# Shaping a nanobody against a recombinase domain-containing protein

A tryptophan, with its broad indole ring, sits on a helix of our target, a recombinase domain-containing protein from Acidobacteriota. The site around it spans helices, strands and a loop, and the binder is a nanobody.

Target sequence: MSKRTERERQAIQGPVDTTQIQKRADSGWRMVAVEWEREVDAEAPVREEPPFGMRLEPETASLELNPNEWQALILMMDMTVQEGPYWTIAEELNRRGYRTRNGDPWTPISVFQMLPRLIELGPRIFATDEWKKRRQQLHHAGD

Starting nanobody: QVQLQESGGGLVQAGGSLRLSCAASGNISGNYYQGWYRQAPGKEREFVAAILRDGGTIYADSVKGRFTISRDNAKNTVYLQMNSLKPEDTAVYYCASGFSIYWGQGTQVTVSS

The two are predicted to dock like this:
Amino acid sequence: MSKRTERERQAIQGPVDTTQIQKRADSGWRMVAVEWEREVDAEAPVREEPPFGMRLEPETASLELNPNEWQALILMMDMTVQEGPYWTIAEELNRRGYRTRNGDPWTPISVFQMLPRLIELGPRIFATDEWKKRRQQLHHAGD
Amino acid sequence: QVQLQESGGGLVQAGGSLRLSCAASGNISGNYYQGWYRQAPGKEREFVAAILRDGGTIYADSVKGRFTISRDNAKNTVYLQMNSLKPEDTAVYYCASGFSIYWGQGTQVTVSS
Repeated sequence: MSKRTERERQAIQGPVDTTQIQKRADSGWRMVAVEWEREVDAEAPVREEPPFGMRLEPETASLELNPNEWQALILMMDMTVQEGPYWTIAEELNRRGYRTRNGDPWTPISVFQMLPRLIELGPRIFATDEWKKRRQQLHHAGD
Repeated sequence: QVQLQESGGGLVQAGGSLRLSCAASGNISGNYYQGWYRQAPGKEREFVAAILRDGGTIYADSVKGRFTISRDNAKNTVYLQMNSLKPEDTAVYYCASGFSIYWGQGTQVTVSS
């Protein structure tokens, strides 16, 4: 029998109630997203972050490629297509002085979290046939 | 295999211009990321500029506004136009293709004060 996915968005009106979350899970629901919001001063800096590898041009507020982050992405792509383990990739990034956007050392988890970004960037680097081959290498880690 | 040949380096006065060329030969199909790096004596090799498959360009902050990267796909050649040159631009400039590290032999750029 075929199944379909049902989604429900529920606003939380007060303190987070973990018992209600557990009752949902017991009823067969799986939590797939949590959204947080807060009020800030209208003059506070905008906290929207561009995708890793991009930055806002200070004078125009338009997106441009961030050279330092781009070099880290290229190294990650190179090592991932060569099937390097995530801990090795993190170690090499850190050894070369690359850091996450928050200034932290890279970890296997933070490298893994970059895979969707690498997949998005592949068509900008490789021709279509070559990218099909490289994309399979990028998702190999789950198998 | 891919072979890269840089040309266009030389000696130039500060404020002057040079145009570097990188001609690629061999099988470069499937990999269109191309770029320029440079290495000054006693320093690590640093990124200068790159051009992507879709034509997007990336510049190091130290050269943005002064250098322009471009590509002529019919000739398989990538250019680096360097304007308003400064003594700190003195280095060996290397052309690179792909992240799998095809490098040229390098071309010397010397900017006298």

Every structure and outcome here comes from computation, and none from experiment. Numbering runs sequentially along each chain, without an antibody scheme. Each candidate is made from and compared with the reference, the best design so far. Substitutions are always in the binder.

## 1. Gly30 to Asn

Q: Does Gly30 to Asn, in CDR1, gain or lose affinity?

A: Neither; predicted affinity is about unchanged. Both residues hydrogen-bond to target Ala127 backbone to backbone, which needs no particular side chain. Gly30 stays.

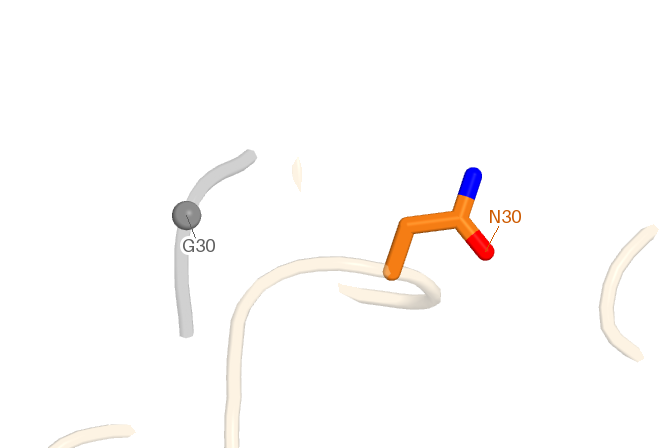
Gly30 to Asn, with the old side chain gray and the new orange; target residues, blue in close-ups, are too distant to draw. Dashes in these pictures mark polar contacts in a single prediction; the text follows the consensus of the predictions, so the two can differ.

## 2. Ile58 to Trp

Q: Does Ile58 to Trp, in CDR2, undermine what the reference does well?

A: Yes, severely, by prediction. Isoleucine rests against target Leu65, Pro67 and Trp70, whereas the variant cannot be placed reliably. The indole is probably too bulky here.

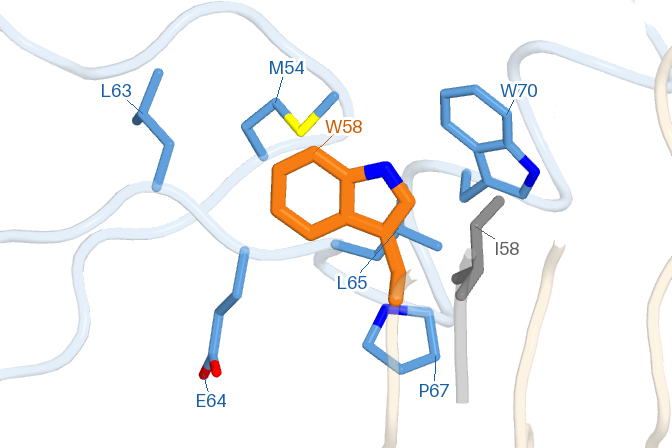
Ile58 to Trp near target Leu65, Pro67 and Trp70.

## 3. Asp54 to Gln

Q: Could you say whether the binder attaches better after Asp54 to Gln, in CDR2?

A: No, it is predicted to attach far less well. Aspartate forms a salt bridge with target Arg124, which a neutral amide cannot do. No dependable pose emerges.

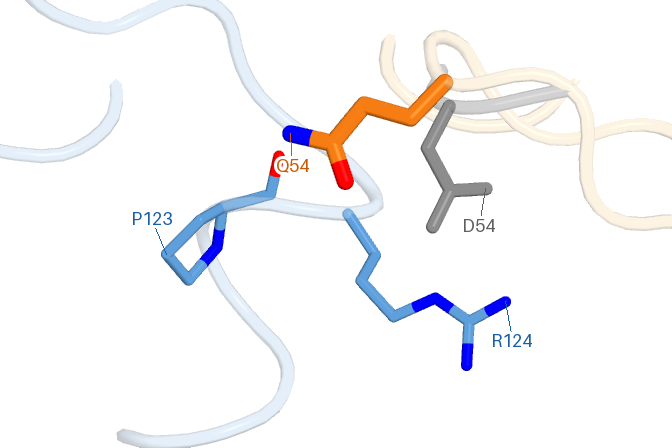
Asp54 to Gln, overlaid on the earlier pose, beside target Pro123 and Arg124.

## 4. Tyr33 to Pro

Q: Suppose we introduce Tyr33 to Pro in CDR1. What happens to binding?

A: It is expected to weaken greatly. Tyrosine lies against target Trp70 and Ile74; with proline, the pose is uncertain. Proline's short reach and constrained backbone may both contribute.

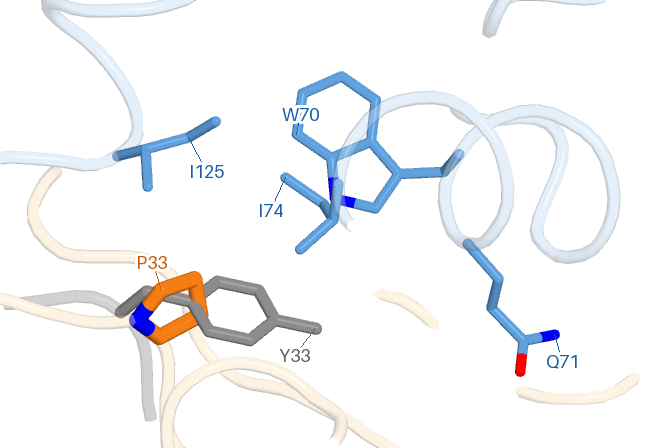
Tyr33 to Pro near target Trp70 and Ile74.

## 5. Tyr32 to Val

Q: Tell me whether Tyr32 to Val, in CDR1, gains or loses affinity.

A: Neither, as modelled. Tyrosine touches target Ala127 and makes a backbone hydrogen bond with Ile125, while valine only grazes Ile125. The contacts do not explain why this costs so little. Tyr32 stays.

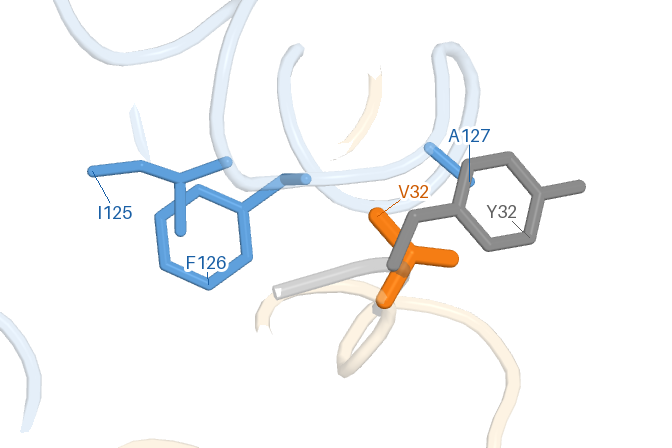
Tyr32 to Val beside target Ile125, Phe126 and Ala127.

## 6. Phe99 to Pro

Q: Does Phe99 to Pro, in CDR3, undermine the reference?

A: Yes, predicted binding falls. Phenylalanine nestles among target Ile74, Met77, Asp78, Ile125 and Phe126, a mostly hydrophobic hollow. Proline probably cannot fill it, and the variant lacks a reliable pose.

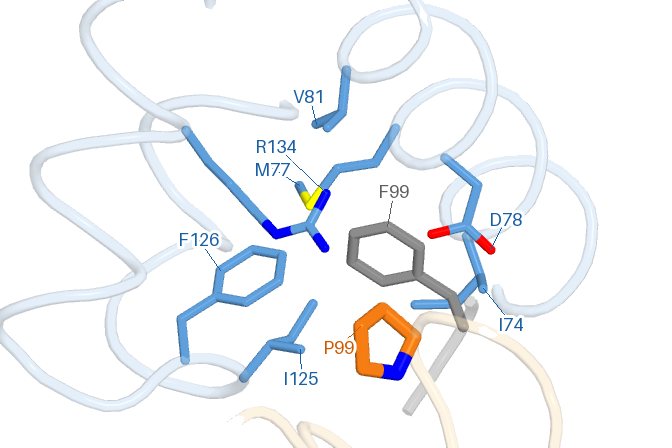
Phe99 to Pro among target Ile74, Met77, Ile125 and Phe126.

## 7. Gly98 to Ile

Q: Does the binder attach better after Gly98 to Ile, in CDR3?

A: Yes, far better in the prediction. Glycine makes no steady contact, but isoleucine reaches target Asp78, Ile125 and Phe126. Burying more nonpolar surface seems to outweigh the lost salt bridge between binder Lys64 and target Glu57. This becomes the reference.

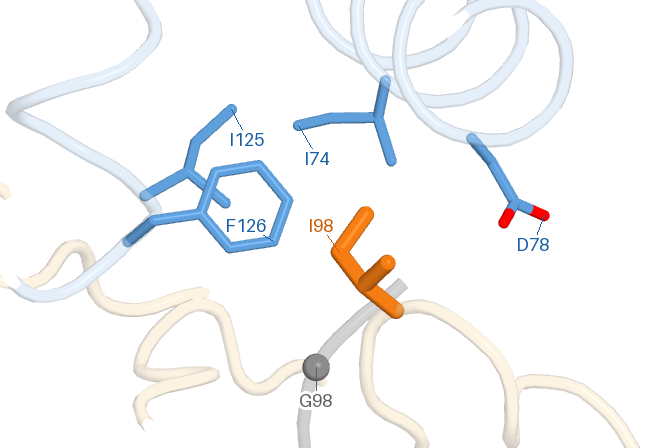
Gly98 to Ile near target Asp78, Ile125 and Phe126.

## 8. Ile58 to Val

Q: Suppose we make Ile58 to Val. What happens to binding?

A: It is predicted to improve. Valine keeps isoleucine's contacts with target Leu65, Pro67 and Trp70. Binder Tyr33 gains a hydrogen bond to Trp70, binder Leu52 meets Leu65, and the bridge to target Glu57 returns. Trimming a carbon may let the surfaces settle together, consistent with tryptophan's poor showing. Val58 joins the reference.

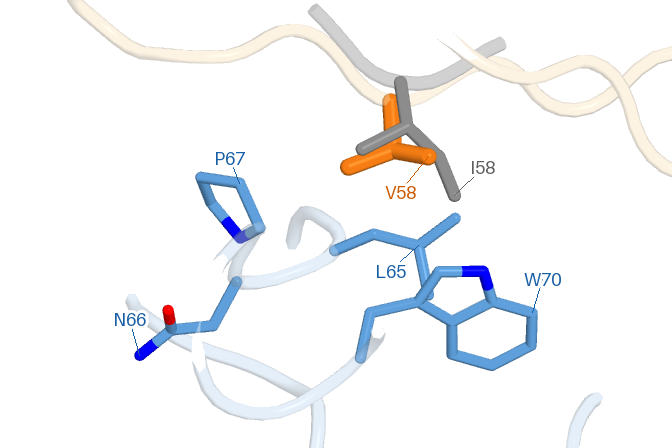
Ile58 to Val against target Leu65, Pro67 and Trp70.

## 9. Leu52 to Phe

Q: Does Leu52 to Phe, in CDR2, gain or lose affinity?

A: It loses a great deal of predicted affinity. Both residues touch target Leu65, Trp70 and Arg124. However, binder Gly30 and Tyr32 lose their backbone bonds to target Ala127 and Ile125, and binder Asn31 leaves Phe126. Although Tyr33 picks up a backbone bond to Ile125, the larger ring seems to shift CDR1 unfavorably.

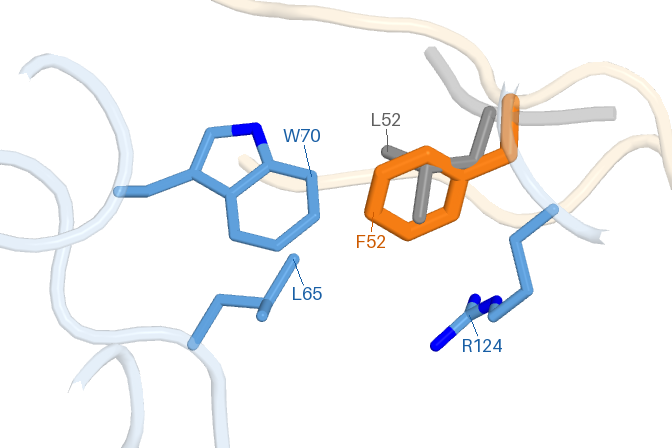
Leu52 to Phe among target Leu65, Trp70 and Arg124.

## 10. Ser29 to Val, Gly30 to Asp, Gly56 to Glu

Q: Do Ser29 to Val and Gly30 to Asp in CDR1, with Gly56 to Glu in CDR2, undermine the reference?

A: Yes, modelled binding weakens. Glu56 reaches target Leu65 and forms a salt bridge with Arg124, which glycine only brushed. But position 29 loses its faint touch on target Glu130, position 30 its bond to Ala127, and binder Val58 its contact with Trp70. No single substitution can be blamed.

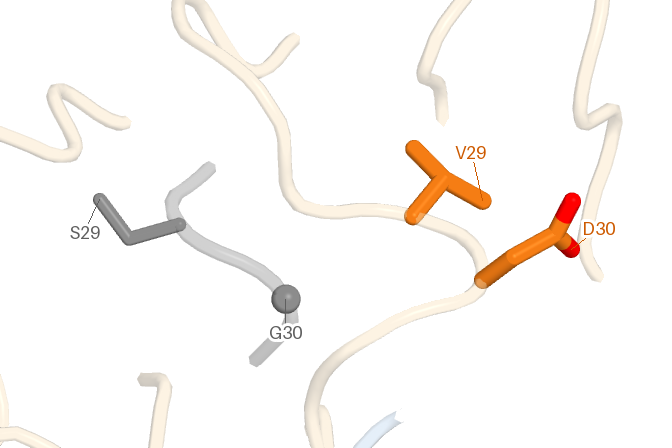
Gly30 to Asp and Ser29 to Val, with no target residue near enough to draw.

## 11. Tyr33 to Ile

Q: Could you say whether the binder attaches better after Tyr33 to Ile?

A: No, it is expected to attach less well. Isoleucine keeps the contacts with target Trp70, Ile74 and Ile125, but not the hydrogen bonds tyrosine now makes to Trp70 and Gln71. CDR1's backbone bonds to Ala127 and Ile125 also vanish. Branching next to the backbone may disturb the loop.

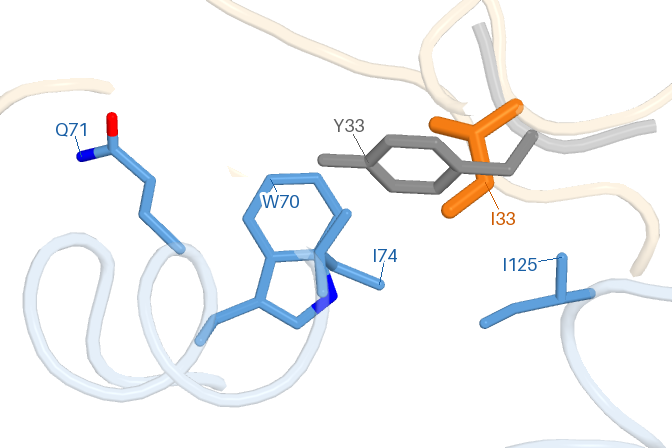
Tyr33 to Ile near target Trp70, Gln71, Ile74 and Ile125.

## 12. Tyr33 to Leu, Phe99 to Met, Ile101 to Gly

Q: Suppose we combine Tyr33 to Leu with Phe99 to Met and Ile101 to Gly, both in CDR3. What happens?

A: Predicted binding improves. Leu33 gives up tyrosine's side-chain hydrogen bonds but still meets target Trp70, Ile74 and Ile125, and CDR1's backbone bonds survive. In the reference, Phe99 has shifted toward target Val81, Phe126 and Arg134; flexible methionine occupies the original hollow by Ile74 and Met77. Position 101 makes no steady contact either way. The credit cannot be divided, and all three enter the reference.

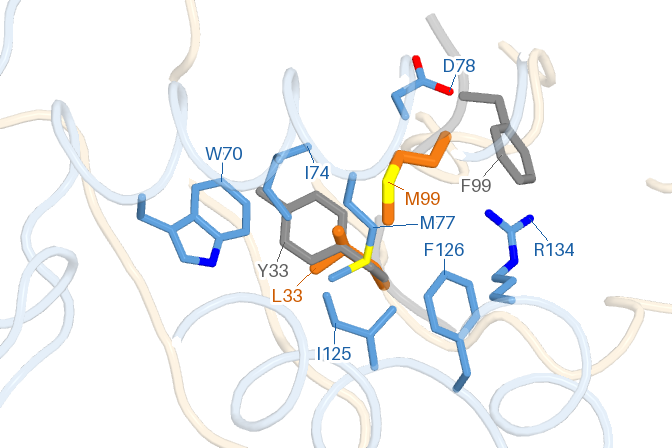
Phe99 to Met and Tyr33 to Leu near target Trp70, Ile74, Met77 and Phe126.

## 13. Asp54 to Tyr

Q: Tell me whether Asp54 to Tyr gains or loses affinity.

A: It loses heavily, as computed. An uncharged ring replaces the salt-bridge partner of target Arg124, and no trustworthy pose results. Charge or bulk could be responsible.

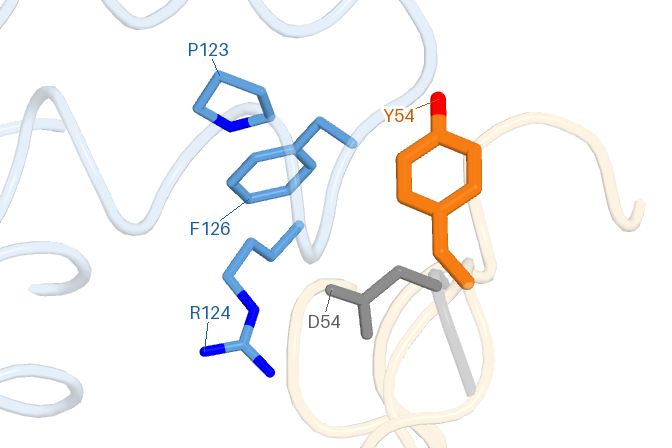
Asp54 to Tyr, overlaid on the earlier pose, near target Pro123, Arg124 and Phe126.

## 14. Leu33 to Phe

Q: Does Leu33 to Phe undermine the reference?

A: Yes, predicted binding declines. Phenylalanine keeps target Trp70 but loses Ile74 and Ile125, and CDR1's backbone bonds go too. The ring may fit awkwardly without the hydroxyl that anchored tyrosine.

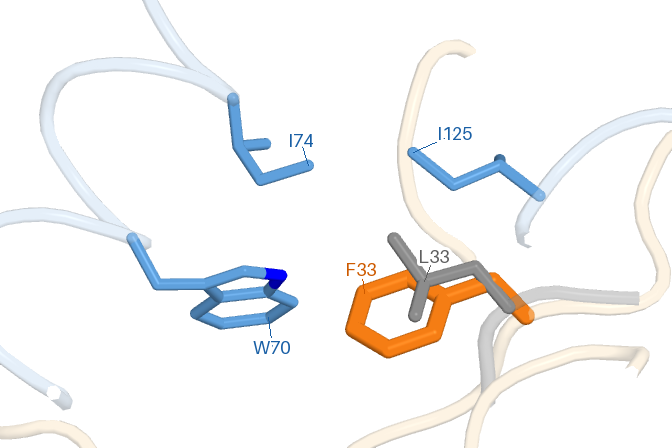
Leu33 to Phe beside target Trp70, Ile74 and Ile125.

## 15. Asp54 to Asn

Q: Does the binder attach better after Asp54 to Asn?

A: No, it is modelled to attach far less well, with no reliable placement. Asparagine nearly matches aspartate's shape but cannot form the salt bridge to target Arg124. Together with glutamine and tyrosine, this points to the negative charge as what matters.

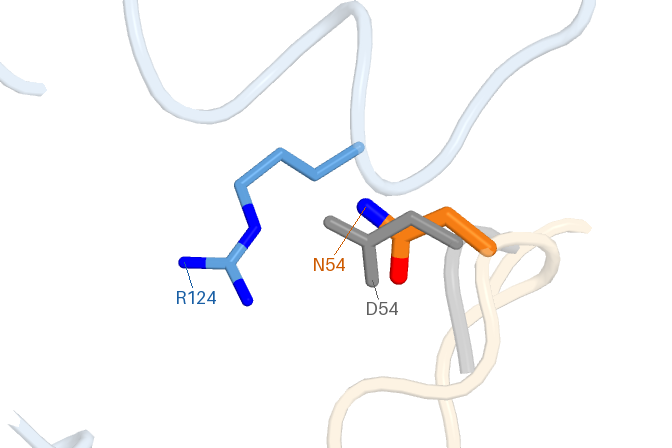
Asp54 to Asn, overlaid on the earlier pose, beside target Arg124.

## 16. Ile98 to Asn

Q: Suppose we introduce Ile98 to Asn. What happens to binding?

A: It is expected to weaken sharply. Isoleucine now only brushes target Trp70 and Ile74, and asparagine brushes Ile74 and Asp78, so direct contacts explain little. CDR1's backbone bonds disappear, suggesting that isoleucine helps support the neighboring loop.

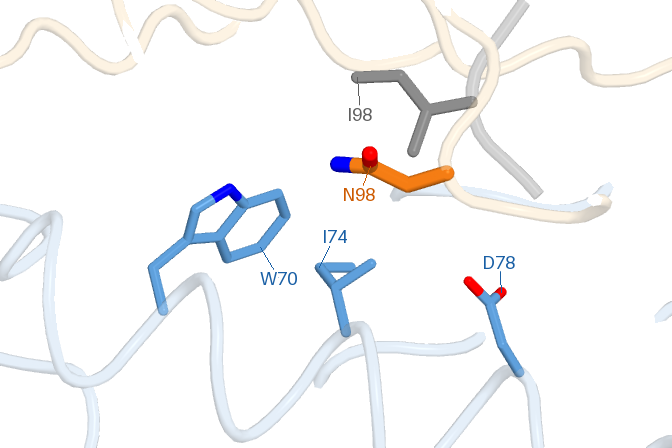
Ile98 to Asn near target Trp70, Ile74 and Asp78.

## 17. Leu33 to Ile, Leu52 to Lys, Arg53 to Lys

Q: Does Leu33 to Ile, with Leu52 to Lys and Arg53 to Lys in CDR2, gain or lose affinity?

A: The combination loses much of its predicted affinity and has no dependable pose. In the reference, Leu33 meets target Trp70, Ile74 and Ile125; Leu52 meets Leu65 and Arg124; and Arg53 hydrogen-bonds to the backbone of Pro123 and Arg124. Lys52 might repel Arg124, but the effects cannot be separated.

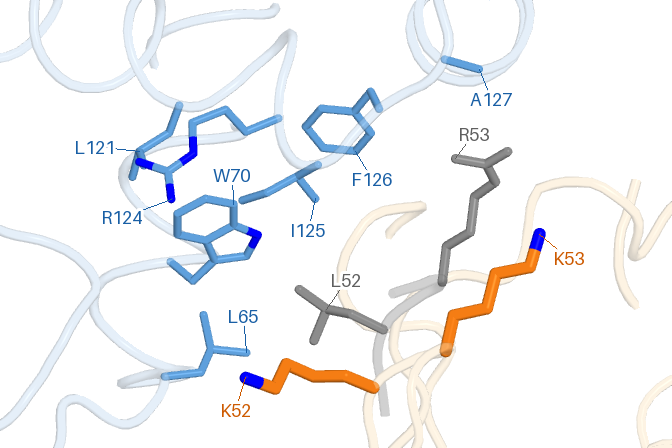
Leu52 to Lys and Arg53 to Lys near target Leu65, Trp70, Arg124 and Ile125.

## 18. Met99 to Asn

Q: Does Met99 to Asn undermine the reference?

A: Yes, badly, by prediction. Methionine fills the hollow by target Ile74, Met77 and Phe126, while the variant's placement is uncertain. Asparagine is probably too short and polar for these surroundings.

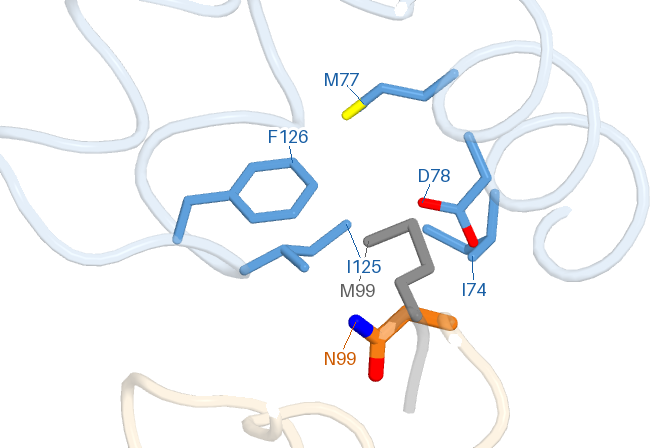
Met99 to Asn among target Ile74, Met77, Ile125 and Phe126.

## What this target wants

The best design is candidate 12, which carries Tyr33 to Leu, Ile58 to Val, Gly98 to Ile, Phe99 to Met and Ile101 to Gly. It is predicted to bind far better than the start, with a confidently modelled interface.

Final nanobody: QVQLQESGGGLVQAGGSLRLSCAASGNISGNYLQGWYRQAPGKEREFVAAILRDGGTVYADSVKGRFTISRDNAKNTVYLQMNSLKPEDTAVYYCASIMSGYWGQGTQVTVSS

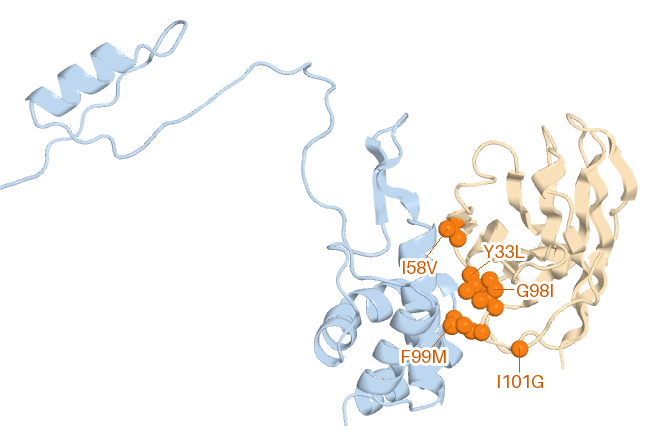
The final complex, with the target pale blue, the binder pale orange and the substituted side chains as orange spheres.

The predictions favor well-fitted hydrophobic side chains on the binder: leucine at 33 against target Trp70 and Ile74, leucine at 52 and compact valine at 58 by target Leu65, isoleucine at 98, and methionine or phenylalanine at 99 by target Met77 and Phe126. They also favor keeping binder Asp54 paired with target Arg124, and generally preserving CDR1's backbone bonds to target Ile125 and Ala127. Binder Arg53 follows the same stretch of target backbone, though it is never tested alone.

They disfavor large rings at 52 or 58, neutral residues at 54, asparagine at 98 or 99, proline at 33 or 99, and isoleucine or phenylalanine at 33.